Changing a minibinder against the Holliday junction resolvase RecU

The target was the Holliday junction resolvase RecU from Lachnospiraceae.

Target sequence: MAKSVGKLFEEEIKASFPQDFYVERYKDDTAGFKGVANPADFRLYKYPLTFLLELKSHKGKSIPLEKIRNSQLRGMRKATPHKGVYCGFLLNYRDLEETYYITFEDLVRDFYIVTAKGDFEIKPEGRKSVPVEWCKENGVRIEQRKKRVKYSYNLSSLLSRYFGGVK

Starting minibinder sequence: SSEEKFIKYFEKIQKGEKLSDEEIEVMKKFVEENFGDDEEKMKAWMKKTPEFQKLKKKFGFSYRYAYKLIMFIVN

A model of the two together, with the target as the first chain:
């Protein structure tokens, strides 16, 4: 059975995490169960930092914002005020073979407004998708290499940069 | 110069190396003296500084990312 690009990307990223991080994959808990959603696909911990990473993979030059659930944004908003907690997205432009890390804060700043109820709505006069060019202006490109039919991703390079200034 | 040290220490960060307290203080002082918390001022410096531009190309970061990481390091 052919796997979706989202499932392939998740497997590739899971295999790419540095060994010195504690990695926890959030369980799939949304099948028919209302009101419970994970803030991200993965939680990574290495003293003293925590990363919550959501994965999105899409063919084309833009990733539709509809692929990002409001519950995920709410979960990340609750997590980011805690010192040492970083929330963000790995955006994979599958057919371009380009992958970027972008932060929750930058995504919300440029694509969303917060309603009076605390929900996230896409800006009425804004884009409805995340163009790869926006990622070039706002994020970090993740080096990837093709290994036969799957990719590997240099997540160590991304994650280690945060530890250079920690005491 | 303090500019040359700042760029060298930021390169160390991009390589995954840990900075000493003294190196962080040098970066903090350079930021405070030249930019404060003004993102646009720092980005303008980044855009006009050839050695910093070489780092940007080598490590694939955006100006926004660099600003936020620098402020995280020095604060």
């Amino acid at each position: 059975m052919a796997k979706s690009v989202g499932k392939l990307f998740e497997e590739e990223i899971k295999a790419s995490f540095p060994q010195d991080f504690y990695v926890e994959r959030y369980k799939d808990d949304t099948a028919g169960f209302k009101g419970v959603a994970n803030p991200a696909d993965f939680r990574l911990y290495k003293y003293p930092l925590t990363f919550l990473l959501e994965l999105k993979s899409h063919k084309g030059k833009s990733i539709p914002l509809e692929k990002i659930r409001n519950s995920q944004l709410r979960g990340m908003r609750k997590a980011t005020p805690h010192k040492g907690v970083y929330c963000g997205f790995l955006l994979n432009y599958r057919d371009l073979e380009e992958t970027y890390y972008i932060t929750f804060e930058d995504l919300v700043r440029d694509f969303y407004i917060v309603t009076a109820k605390g929900d996230f709505e896409i800006k009425p006069e804004g884009r409805k998708s995340v163009p790869v060019e926006w990622c070039k202006e706002n994020g970090v490109r993740i080096e990837q290499r093709k290994k036969r039919v799957k990719y590997s991703y240099n997540l160590s390079s991304l994650l280690s940069r945060y530890f250079g200034g920690v005491k | 110069s303090s500019e040359e040290k700042f760029i060298k220490y930021f390169e160390k960060i991009q390589k995954g190396e840990k900075l000493s307290d003294e190196e962080i203080e040098v970066m903090k002082k350079f930021v405070e003296e030249n930019f404060g918390d003004d993102e646009e001022k720092m980005k303008a410096w980044m855009k006009k500084t050839p050695e910093f531009q070489k780092l940007k190309k080598k490590f694939g970061f955006s100006y926004r990312y660099a600003y936020k990481l620098i402020m995280f390091i020095v604060n």

All structures and outcomes here were computed, and none was measured in an assay.

The first variant changed binder arginine 64 to glycine, which I'd call neutral for predicted binding. In helix 5, the arginine had formed a salt bridge with target Asp106 and rested against Asn138, but it also lay near the like-charged Arg109. Glycine only grazed Asp106, while binder Ser62 gained a hydrogen bond to that residue. Losses and gains may have cancelled, and the starting design was kept.

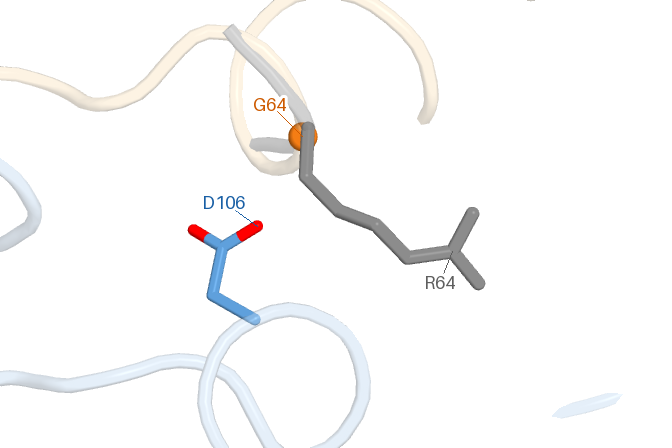
Arginine 64 to glycine near target Asp106, with the old side chain in gray, the new residue in orange and the target in blue. These views use one predicted model apiece and draw its polar contacts as dashes; some don't hold up in repeat predictions, and the text doesn't count them.

The serine 62 to aspartate variant's predicted affinity decreased sharply. This binder loop serine had nestled against target Glu137 and Asn138 and hydrogen-bonded to the backbone of Asn138 and Gly139. The variant gave no reliable pose and was dropped; a negative charge probably sat badly beside Glu137 and the backbone carbonyls.

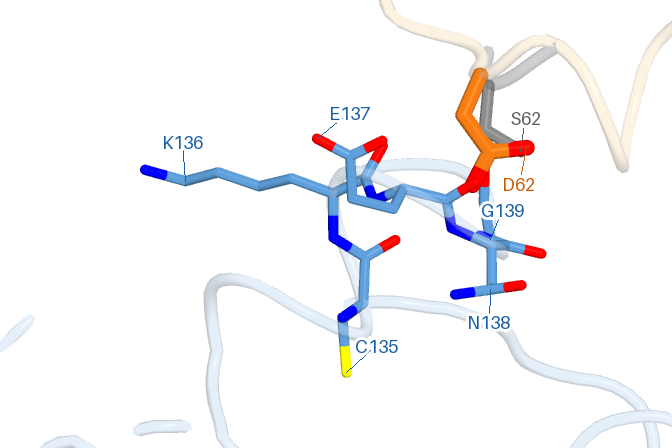
Serine 62 to aspartate, overlaid on the earlier pose beside target Glu137, Asn138 and Gly139.

With binder isoleucine 13 changed to aspartate, modelled affinity went far down. From helix 1, the isoleucine had lain against target Arg161 and Gly164. Aspartate might have paired with the arginine, but no trustworthy complex emerged, suggesting that nonpolar contact mattered more. The change was discarded.

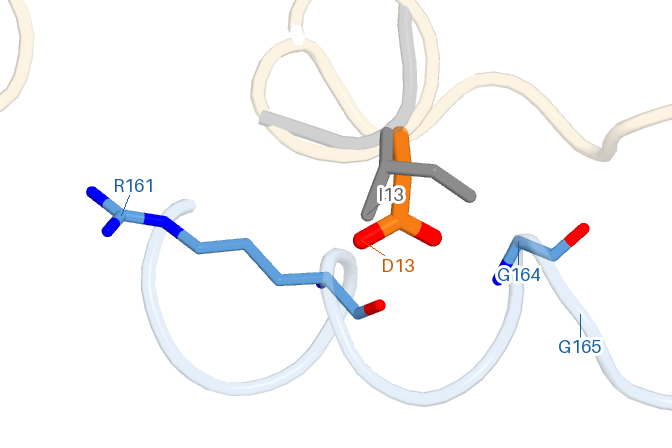
Isoleucine 13 to aspartate, overlaid on the earlier pose near target Arg161 and Gly164.

Had binder serine 62 to lysine been adopted, the target would have been held much more weakly, according to the prediction. The binder could not be placed with confidence. Since both charges had now failed, the likelier problem was fitting anything larger than serine against the target backbone around Gly139.

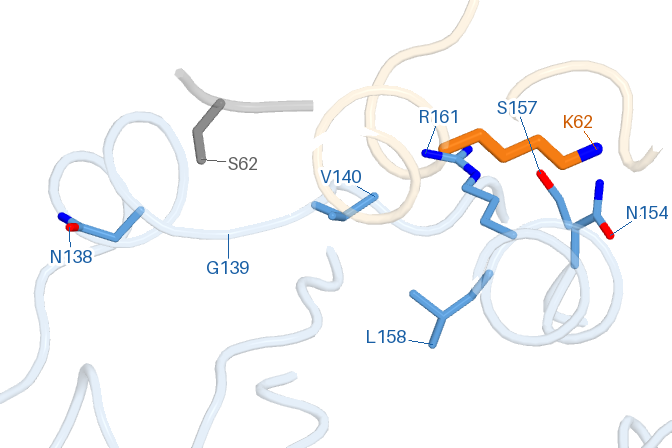
Serine 62 to lysine, overlaid on the earlier pose near target Asn138, Gly139 and Val140.

I'd call binder phenylalanine 59 to glutamate a heavy loss for predicted binding. This helix 4 residue had hydrogen-bonded to target Arg161 through its backbone, which glutamate could also do, so that contact did not explain why the pose became uncertain. The ring may have supported the binder's own fold, and it was retained.

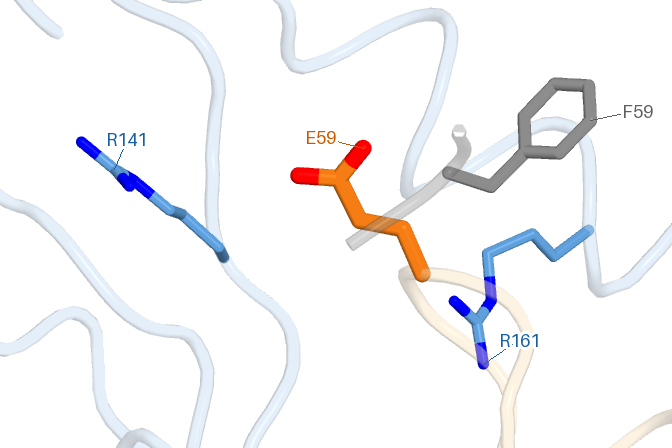
Phenylalanine 59 to glutamate, with target Arg141 and Arg161.

The next variant changed binder glutamine 14 to aspartate and tyrosine 65 to isoleucine, and its computed affinity decreased greatly. The glutamine, in helix 1, had touched and hydrogen-bonded to target Arg161; the tyrosine, in helix 5, had rested on target Val140. With no dependable pose, neither change could be blamed alone, and both were dropped.

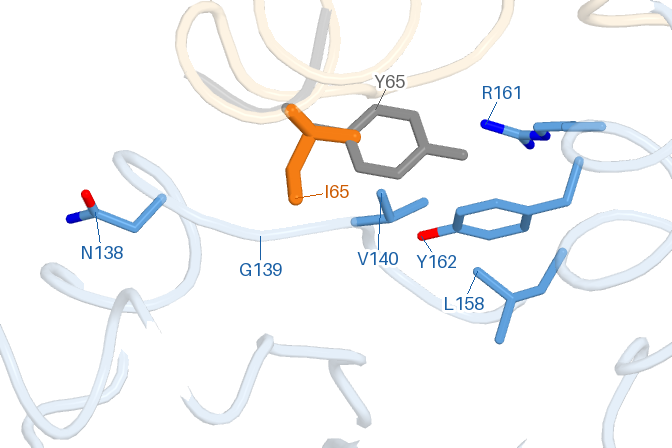
Tyrosine 65 to isoleucine, overlaid on the earlier pose near target Val140, Arg161 and Tyr162.

With binder glutamine 14 changed to methionine, predicted affinity went up. Methionine still lay along target Arg161, now hydrogen-bonding to it through the binder backbone. Its flexible, nonpolar side chain plausibly suited the hydrocarbon stem of the arginine. Binder Tyr65 and Ile73 gained contacts with target Gly139 and Gly164 respectively, although binder Phe59 lost its bond to Arg161. This became the best design so far.

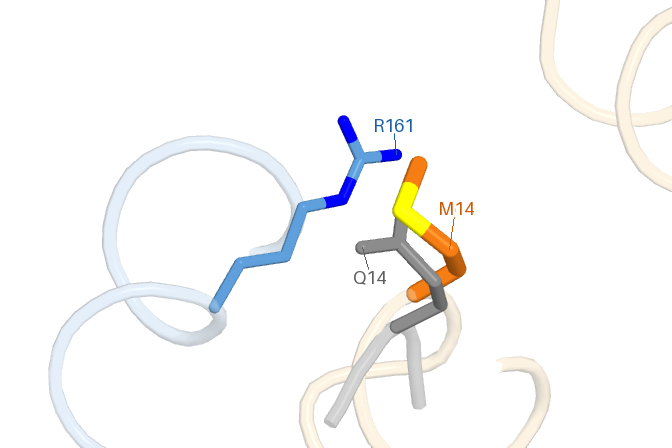
Glutamine 14 to methionine beside target Arg161.

With binder phenylalanine 72 to lysine and valine 74 to isoleucine, both in helix 5, the target was expected to be held more tightly. Phenylalanine had touched target Tyr86 and Tyr162, whereas lysine kept only Tyr86. Position 74 made no lasting target contact in either form. Elsewhere, binder Lys18 reached target Lys167, and the backbone bond to Arg161 passed from Met14 back to Phe59. The contacts gave no clear cause for the gain, and both changes were carried forward.

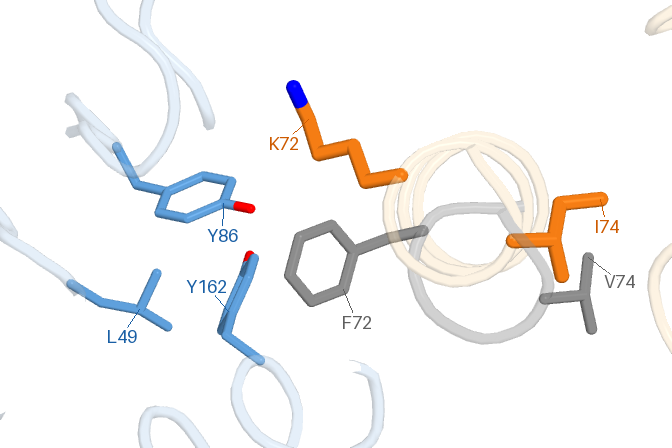
Phenylalanine 72 to lysine and valine 74 to isoleucine, with target Leu49, Tyr86 and Tyr162.

I'd call binder glutamate 17 to asparagine neutral for modelled binding. Either side chain left this loop position barely brushing target Gly164, which probably explained its tolerance. Binder Lys18 and Phe59 lost contacts while Leu69 regained one with target Arg161, and the best design so far stayed as it was.

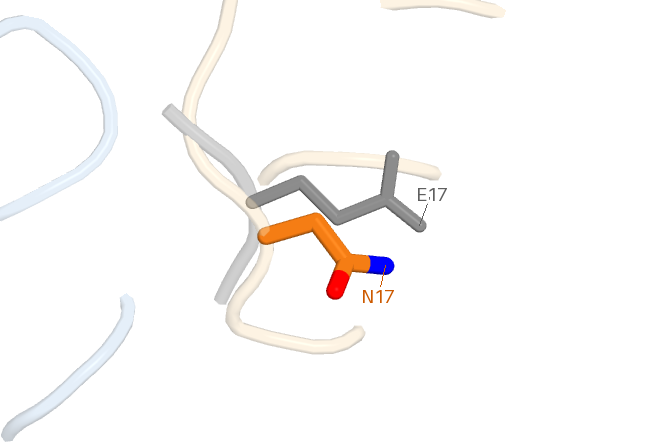
Glutamate 17 to asparagine, with no target residue close enough to draw.

For the variant combining binder phenylalanine 61 to valine with arginine 64 to tyrosine, predicted affinity decreased steeply. Loop position 61 still touched target Val140. Tyrosine replaced the arginine's salt bridges to target Asp106 and Asp110 with hydrogen bonds to Asp106 and Arg109, and binder Lys68 lost its bond to target Thr103. Since glycine had been tolerated at 64, lost charge alone was an unlikely explanation. Bulk at 64 or the missing ring at 61 may have hurt, and the pair was rejected.

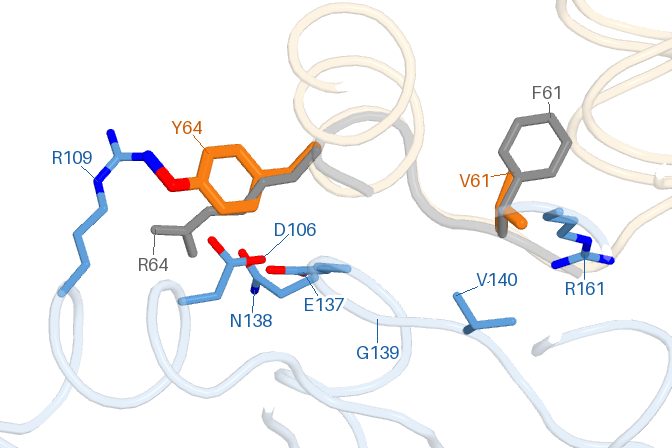
Arginine 64 to tyrosine and phenylalanine 61 to valine, with target Asp106, Arg109, Asn138 and Val140.

With binder tyrosine 65 changed to leucine, computed affinity went far down. In the best design so far, the tyrosine had lain against target Tyr101, Val140 and Tyr162, hydrogen-bonding to the last. Leucine gave no credible pose, suggesting that nonpolar character alone was insufficient here, and it was set aside.

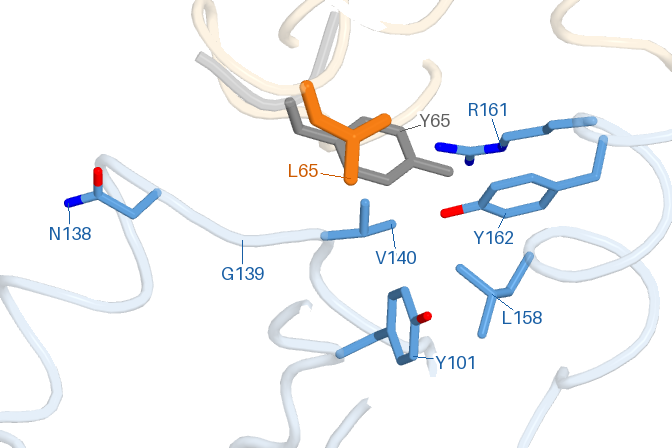
Tyrosine 65 to leucine among target Tyr101, Val140 and Tyr162.

Had binder arginine 64 to alanine and isoleucine 73 to alanine been adopted, the predicted hold on the target would have been far weaker. No convincing complex formed. The arginine had paired with target Asp106 and Asp110, and the isoleucine, in helix 5, had covered target Gly164 and Gly165. The earlier glycine result cast suspicion on position 73, but this variant could not separate the two.

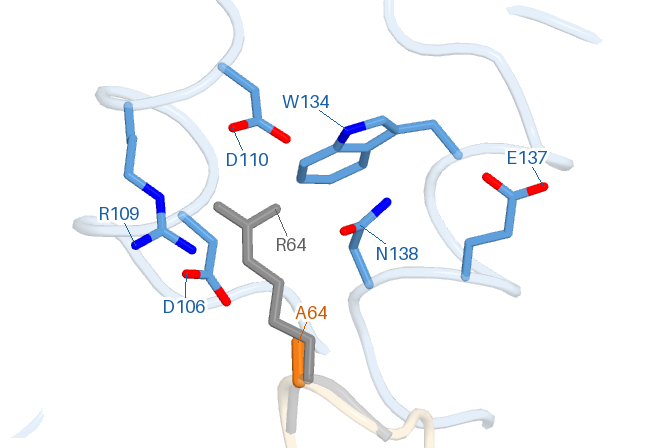
Arginine 64 to alanine, overlaid on the earlier pose near target Asp106, Arg109 and Asp110.

I'd call binder serine 62 to threonine with tyrosine 65 to glutamate a major setback for predicted binding. The pose was unreliable, and the pair was dropped. Threonine added a methyl group where serine met the target backbone at Asn138 and Gly139, while glutamate put a charge where the ring had covered target Val140. Either could have been responsible.

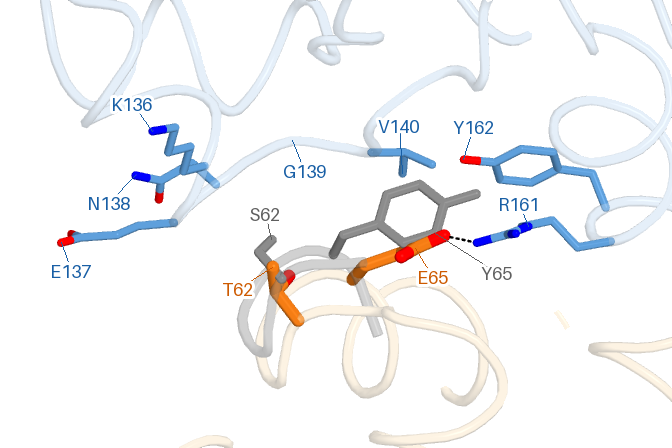
Tyrosine 65 to glutamate and serine 62 to threonine, with target Asn138, Gly139, Val140 and Tyr162.

The variant changing binder serine 62 to glutamate had greatly decreased modelled affinity. Again no dependable pose appeared. A long acidic side chain beside target Glu137 probably added repulsion to the crowding, and serine stayed.

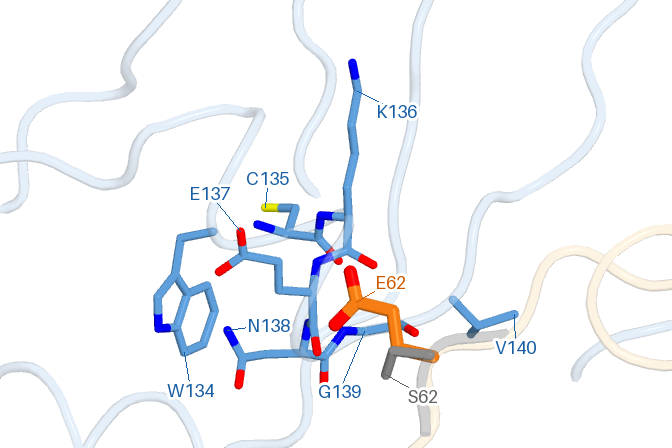
Serine 62 to glutamate, overlaid on the earlier pose beside target Glu137, Asn138 and Gly139.

With binder isoleucine 13 to leucine and tyrosine 65 to threonine, predicted affinity went up. Leucine touched target Gly164, where isoleucine had touched Arg161. Threonine gave up target Tyr101 and Tyr162 and sat against Gly139 and Val140, while binder Leu69 regained contact with Arg161. An aromatic ring was therefore not essential at 65 in this setting; a small polar residue may have fitted where leucine had not. Neither change was tested alone, and the pair became the best design so far.

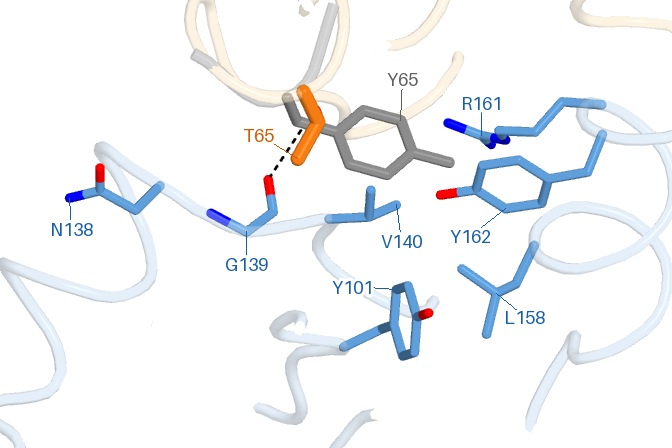
Tyrosine 65 to threonine near target Gly139, Val140 and Tyr162.

With binder isoleucine 73 to valine adopted, the target was expected to be held more tightly. Both side chains rested on target Gly165, and the only contact lost was a salt bridge from binder Asp21 to target Lys167, so the contacts did not explain the gain. Perhaps the shorter branch fitted the glycine backbone better. Valine was carried forward.

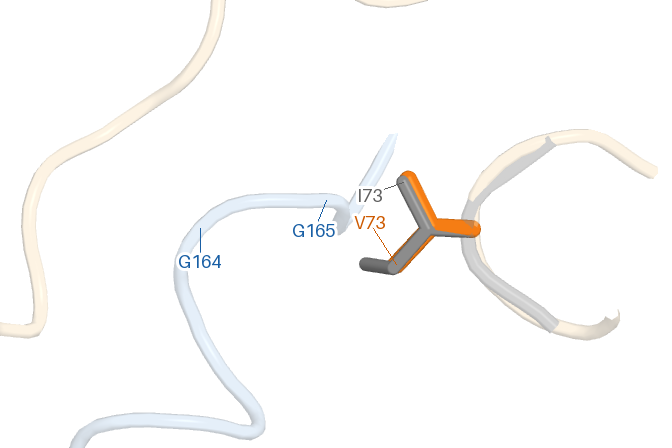
Isoleucine 73 to valine beside target Gly164 and Gly165.

I'd call binder leucine 13 to glutamate with phenylalanine 59 to tyrosine a large loss for predicted binding. Leucine had covered target Gly164, and the phenylalanine backbone had bonded to target Arg161; the variant could not be placed reliably and was rejected. The result echoed aspartate at 13, although the added hydroxyl at 59 could also have contributed.

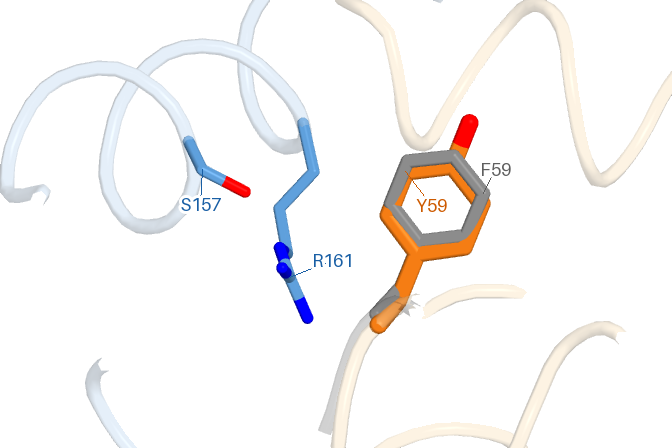
Phenylalanine 59 to tyrosine, overlaid on the earlier pose near target Ser157 and Arg161.

The overall best design carried Leu13, Met14, Thr65, Lys72, Val73 and Ile74. Its modelled interface was confident, and its predicted binding was far better than at the start.

Final sequence: SSEEKFIKYFEKLMKGEKLSDEEIEVMKKFVEENFGDDEEKMKAWMKKTPEFQKLKKKFGFSYRTAYKLIMKVIN

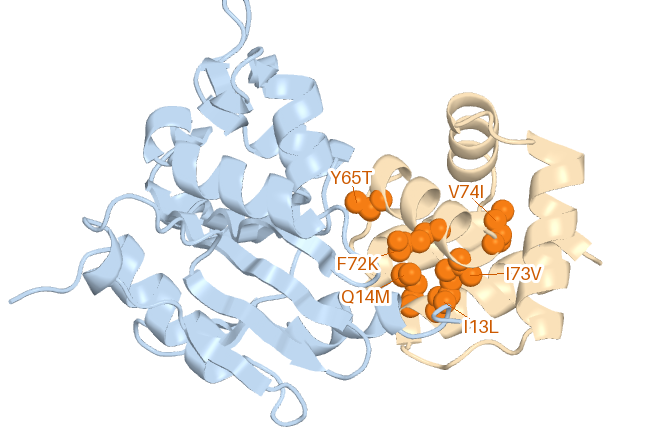
The final complex, with the target in pale blue, the binder in pale orange and the changed side chains as orange spheres.

The predictions favored a binder that followed two stretches of target backbone. At the first, binder Gly60 bonded to target Arg141, Ser62 to Glu137 and Gly139, and Thr65 rested on Gly139 and Val140. At the second, binder Leu19 bonded to target Gly164 and Lys18 to Val166, while nonpolar Leu13, Met14, Leu69 and Val73 covered Arg161, Tyr162, Gly164 and Gly165. Binder Phe59 added a backbone bond to Arg161. Nearby, binder Lys72 touched target Tyr86, and Arg64 and Lys68 paired with Asp106, though glycine could stand in at 64.

The predictions thus favored serine at 62, phenylalanine at 59, nonpolar side chains at 13, 14 and 73, and threonine at 65 alongside leucine at 13. They argued against larger or charged residues at 62, leucine at 65, and acids at 13 or 59, however inviting the neighboring target arginine looked.